Target, TrpR YerC/YecD from Oscillospiraceae: MIDRIKDSNTDKLAAGIVCIRTVEEAYRFLSDLCTISEITEMSKRLTAAEMLREGNTYNEIAEKTHLSTATITRVNRALRYGSDGYSMVLDRIGK

Starting nanobody: QVQLVESGGGLVQAGGSLRLSCAASGSISDFYSEGWYRQAPGKQRELVATIYRSGGTYYADSVKGRFTISRDNAKNTVYLQMNSLKPEDTAVYYCRHREFAGNRVADYWGQGTQVTVSS

Predicted complex (target, then binder):
Amino acid sequence: MIDRIKDSNTDKLAAGIVCIRTVEEAYRFLSDLCTISEITEMSKRLTAAEMLREGNTYNEIAEKTHLSTATITRVNRALRYGSDGYSMVLDRIGK
Amino acid sequence: QVQLVESGGGLVQAGGSLRLSCAASGSISDFYSEGWYRQAPGKQRELVATIYRSGGTYYADSVKGRFTISRDNAKNTVYLQMNSLKPEDTAVYYCRHREFAGNRVADYWGQGTQVTVSS
């Protein structure tokens, strides 16, 4: 997956994310880069990853996040077969 | 069910080394991650190091460059090599094992092993 998305433009985006130092800076960047809907969806996916790691069921996650089962399945596959991105971030923020 | 047995703790002088082991036994399903946490008296338990299914690792800033986590998949055992130990590393160290159980993540904790670093 990472090899398929890497190029000079996506490297620039990743560098931009890495240089953010505070929650305020993250909100400023996300609000300029994304629509409200995009930010909300990403937030729900992160919450789903957190809830999966806590042992919650798909039904509990759907009730909390209003994500489709298909989206929750995709998050779970990322936890299981992905690049540890959810895991690393959640560990760093103490979740 | 998974049972975890930690070993390798003890008393060591500052600058010394210890190697912690966490042996997982029972029915190991679909490994997700295994990590070491520590808790000093009067403090909250904190993540020290984690190793993921992919082989990727995470280290807390306070231990980077001094601690190394590794996993022997054949023995279902995770090691924490702790070098250049400092008195502030004194804590009970806990192994945490997580694995996929169907669509859920199952979570297991060891009983803890004491590490004491004297100045």

The target site comprises helical residues L52, R53, Y58, N76, L79, R80, Y81, S87, M88, D91 and R92, and loop residues G55, N56, T57 and D84. All structures and binding outcomes here are computed, not measured. Numbering is sequential along each chain, and residues below are the nanobody's unless marked as the target's. Each mutant derives from, and is compared with, the best design so far, called the template.

The first mutant is D30->N + R98->S. D30 in CDR1 forms a salt bridge with target R80, while R98 in CDR3 pairs with target D91 near target R53. The predicted loss is large. No reliable pose emerges, so the effects of removing each charge cannot be separated.

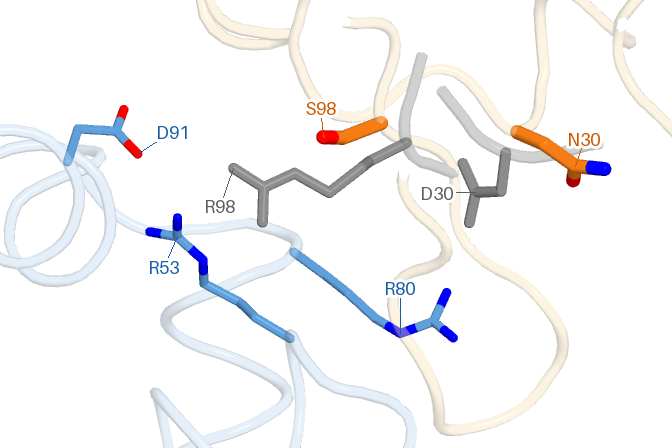
D30->N + R98->S (old side chains gray, new orange) with target R53, R80 and D91 (blue). These views use one predicted model apiece and draw its polar contacts as dashes; some don't hold up in repeat predictions, and the text doesn't count them.

Y58->Q + R98->W replaces the same arginine and a CDR2 tyrosine resting on target R92. It ranks far worse and cannot be placed with confidence. Lost aromatic packing or tryptophan's bulk could be responsible.

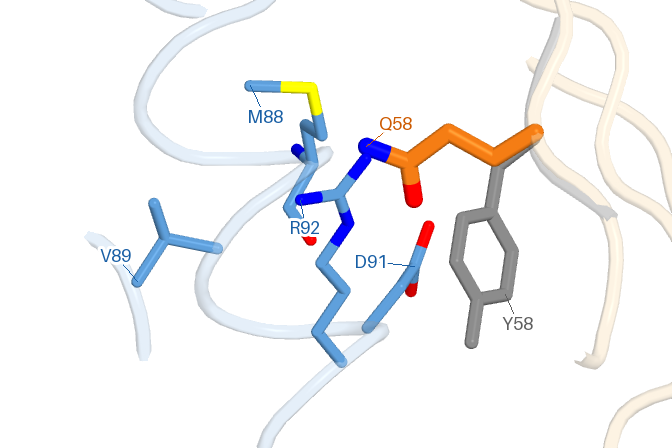
Y58->Q overlaid on the template pose, with target M88, D91 and R92.

F100->N alters a CDR3 ring lying against target L79 and R80. Predicted affinity falls sharply, leaving the pose uncertain. A small polar amide probably cannot cover the leucine and the arginine's aliphatic stem.

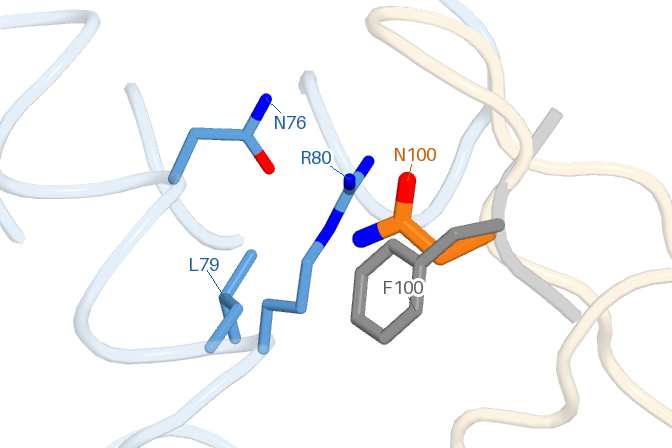
F100->N overlaid on the template pose, with target N76, L79 and R80.

Y58->F + N103->W edits the tyrosine beside target R92 and a CDR3 asparagine that touches target Y58 and hydrogen-bonds through its backbone to target N76. The pair is computed to be strongly unfavorable. Without a dependable pose, crowding by tryptophan and loss of the hydroxyl both remain possible causes.

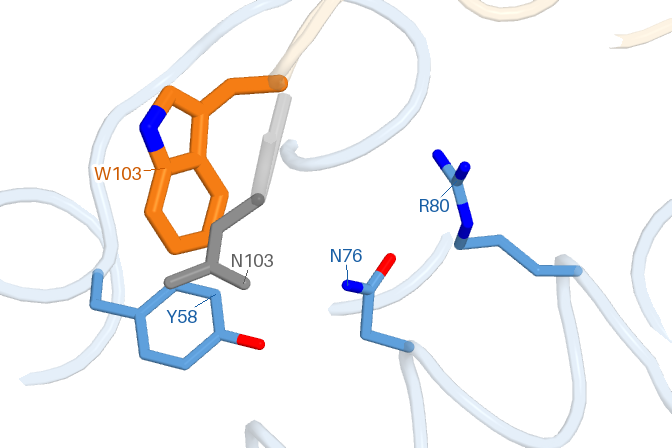
N103->W with target Y58, N76 and R80.

Next is Y32->S + R53->N + S54->R + G56->R. Y32 in CDR1 contacts target R53, L79 and S87. In CDR2, R53 hydrogen-bonds to the target R80 backbone and S54 to target D84, which G56 grazes. A large predicted loss follows, with no trustworthy pose. Stripping away Y32's ring may contribute, but no edit is isolated.

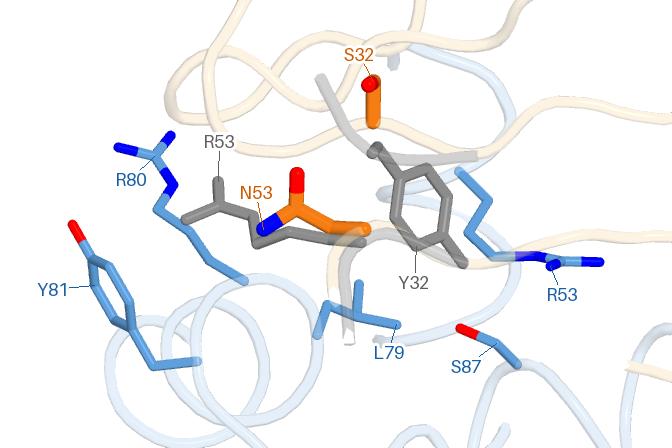
Y32->S + R53->N overlaid on the template pose, with target R53, L79, R80 and S87.

V105->L enlarges a CDR3 residue seated on target L52 and R53. The mutant ranks far worse, and its placement is unresolved. Both residues are hydrophobic, so shape, perhaps branching close to the backbone, seems to matter.

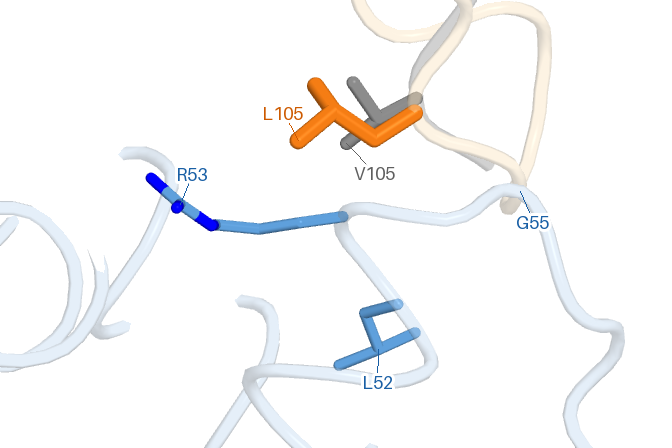
V105->L overlaid on the template pose, with target L52, R53 and G55.

In F31->I + G56->S + N103->E + V105->I, the original F31 has no lasting contact, G56 brushes target D84, N103 meets target Y58 and N76, and V105 meets target L52 and R53. Predicted affinity rises, and this becomes the template. S56 hydrogen-bonds to target D84, Y58 gains packing against target D91, E103 and I105 keep their predecessors' partners, and I31 stays free. The added contacts plausibly help, though the edits share the credit.

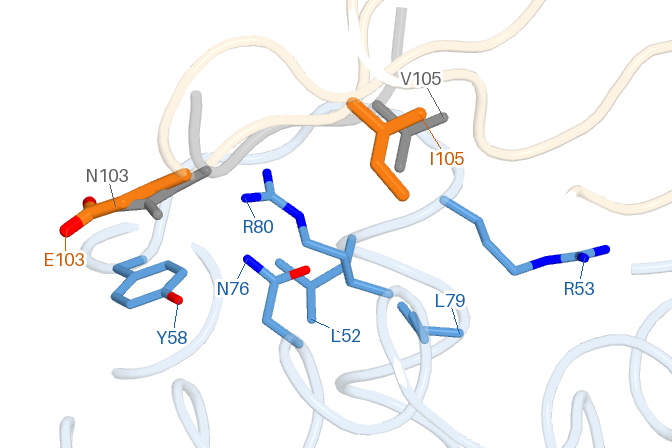
N103->E + V105->I with target L52, R53, Y58 and N76.

S54->R replaces a hydroxyl bonded to target D84. The ranking hardly moves. The arginine bonds to the target G82 backbone and D30 pairs with target R80, perhaps offsetting contacts lost between G102 and target R80 and between I105 and target R53. The template keeps S54.

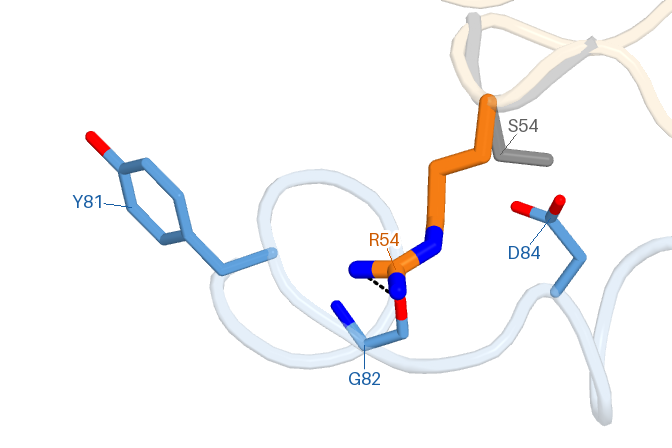
S54->R with target Y81, G82 and D84.

E103->Q neutralizes the residue contacting target Y58 and N76. Predicted affinity is essentially unchanged, and E103 stays. Glutamine preserves both contacts, although G102 loses its bond to target R80, suggesting that charge matters little here.

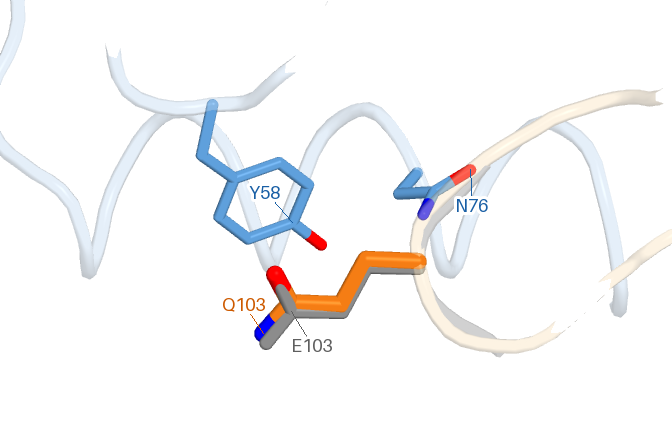
E103->Q with target Y58 and N76.

Y32->F + F100->D removes the hydroxyl from a tyrosine bonded to target R53 and S87, and the ring lying on target R80. This is computed to be unfavorable. D100 forms a salt bridge with target R80, but F32 retains only target L79, the pose shifts, and E103 loses its contacts. The ion pair apparently cannot compensate.

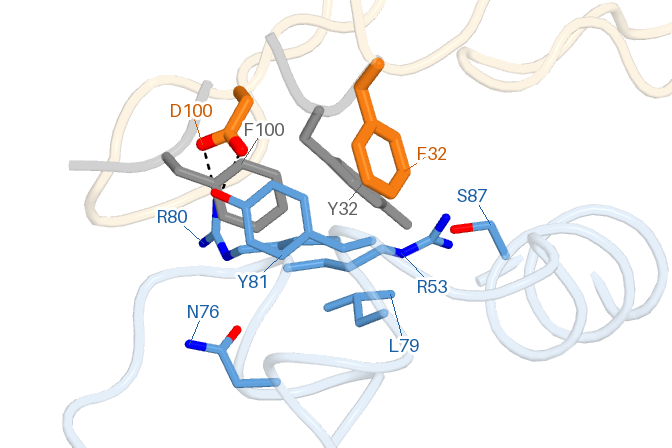
Y32->F + F100->D with target R53, L79, R80 and S87.

F100->L + R104->S changes that same ring and a CDR3 arginine that bonds to the target G55 backbone and leans on target T57. The result is a predicted loss. L100 touches target R80 and Y81, and the S104 backbone bonds to target R80, but E103 leaves target Y58 and I105 leaves target L52. CDR3 may lose its hold on that edge of the site.

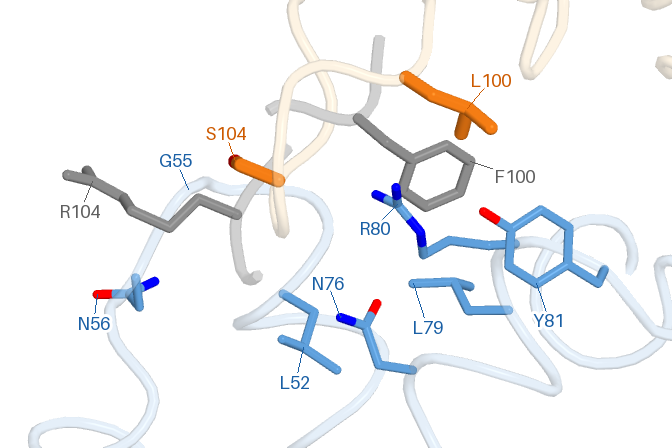
F100->L + R104->S with target L52, G55, R80 and Y81.

S56->R lengthens a CDR2 residue hydrogen-bonded to target D84. It ranks better and is carried forward. R56 forms a salt bridge with target D84, bonds to the target S83 backbone and lies along both. Target R80 gains D30 as a partner and loses G102. A long cation likely complements this acidic loop.

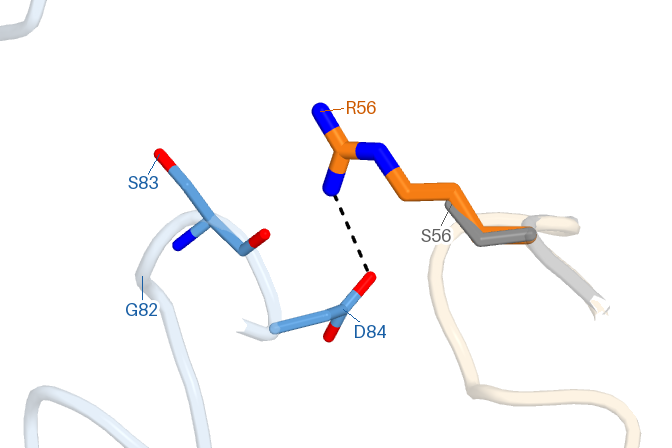
S56->R with target G82, S83 and D84.

R56->G + E99->Q + E103->N + I105->V restores starting residues opposite target S83 and D84, target Y58 and N76, and target L52, and edits the noncontacting E99. Predicted affinity falls steeply. G56 and Q99 make no stable contact, N103 keeps the same partners, and V105 moves to target R53. Losing the R56 salt bridge is a likely contributor.

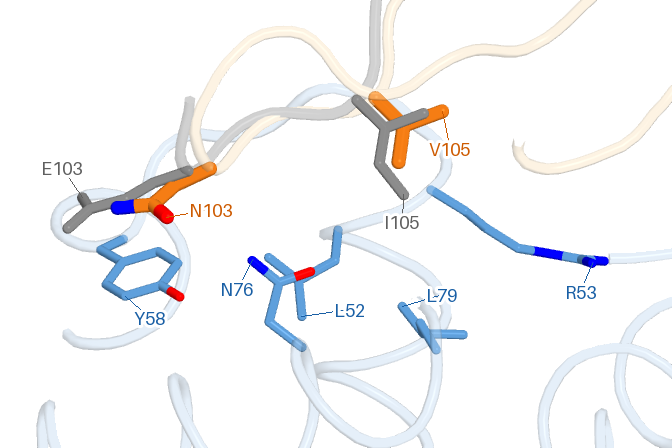
E103->N + I105->V with target L52, R53, Y58 and N76.

F100->M + E103->N alters the residues packed against target R80 and Y58, respectively. The mutant ranks worse. M100 reaches target R80 and Y81 and N103 holds its contacts, but D30 and R53 both release target R80. A flexible chain may support that arginine less well than a ring, though N103 could also contribute.

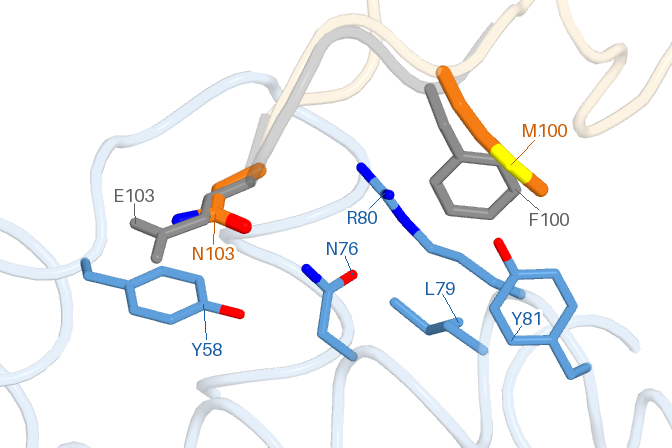
F100->M + E103->N with target Y58, N76, R80 and Y81.

R56->H + R104->K exchanges the arginine at target S83 and D84 and the one at target G55 and T57. Predicted affinity falls. H56 offers only a hydrogen bond to target D84, and K104 touches target T57 without bonding to target G55. Arginine's reach and hydrogen-bond donors seem useful at one or both positions.

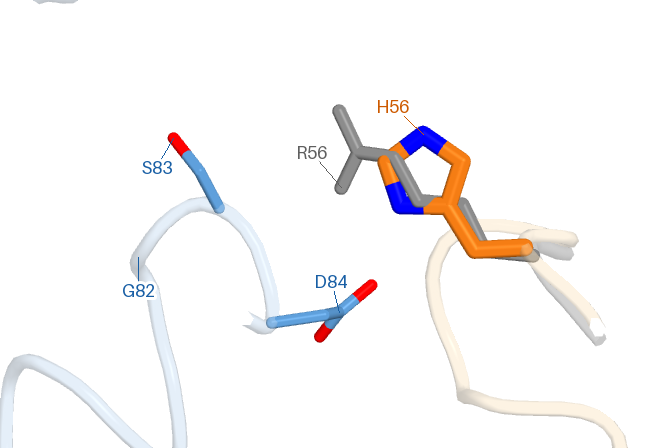
R56->H with target G82, S83 and D84.

Y52->R replaces a CDR2 tyrosine that covers target D84, S87 and D91 and hydrogen-bonds to the last. The edit is computed to be unfavorable. R52 forms salt bridges with both aspartates but sits near target R53, and S54 loses its bond to target D84. Repulsion and lost ring packing probably outweigh the attraction.

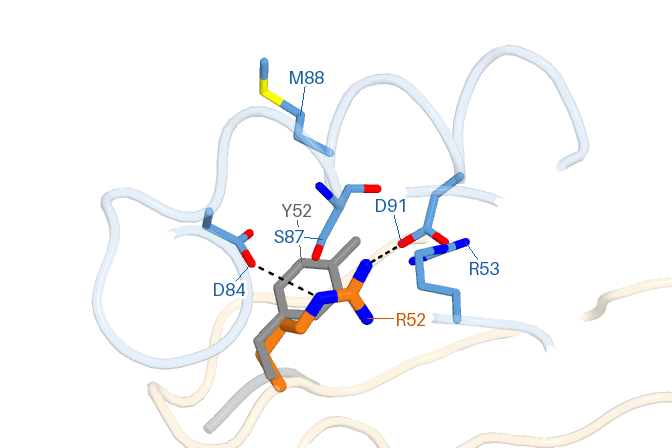
Y52->R with target R53, D84, S87 and D91.

A101->L enlarges a CDR3 residue with no persistent target contact. The computed effect is neutral, and A101 is retained. Leucine also stays clear of the target, which presumably explains the tolerance.

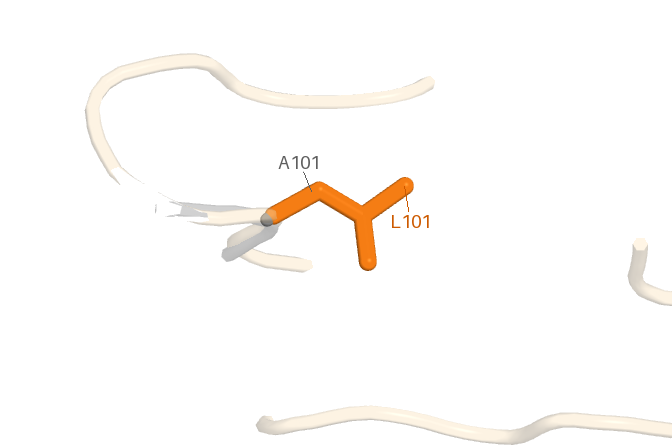
A101->L, with no target residue near enough to show.

R98->D + G102->E reverses a positive charge near target R53 and replaces a CDR3 glycine that skims target R80. A predicted gain makes this the template. D98 only grazes target R53, and E102 has no stable partner. Y52 now bonds to target R53, while R56 gives up its bond to target S83 and gains packing on target M88 and a salt bridge with target D91. Relieved repulsion may allow this rearrangement, but neither edit is tested alone.

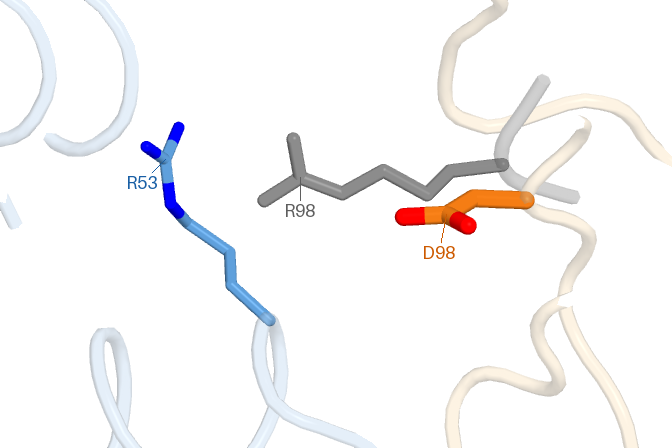
R98->D with target R53.

The best design overall carries F31->I + G56->R + R98->D + G102->E + N103->E + V105->I. It ranks far better than the start, and its interface is confidently predicted.

Final nanobody: QVQLVESGGGLVQAGGSLRLSCAASGSISDIYSEGWYRQAPGKQRELVATIYRSGRTYYADSVKGRFTISRDNAKNTVYLQMNSLKPEDTAVYYCRHDEFAEERIADYWGQGTQVTVSS

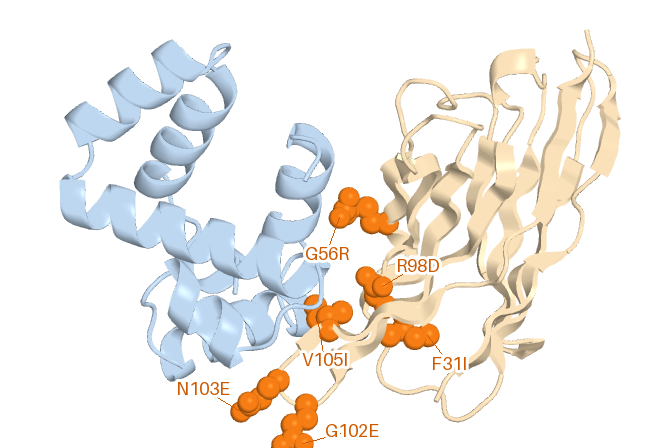
The final complex, with the target pale blue, the nanobody pale orange and side chains changed from the start as orange spheres.

For this target, the predictions favor an aromatic core: Y32 bonding to target R53 and S87, Y52 bonding to target R53 and D91, and F100 covering target L79 and R80. Around it, they favor D30 opposite target R80, arginine at 56 between target D84 and D91, R104 along target G55 and T57, and a beta-branched residue such as I105 against target L52. Position 103, against target Y58, accepts glutamate or glutamine, while 54 and 101 also allow some change. The predictions argue against nonaromatic replacements at 100, leucine at 105, and positive charge near target R53, at 52 and probably at 98. A new salt bridge appears insufficient when it costs an aromatic contact.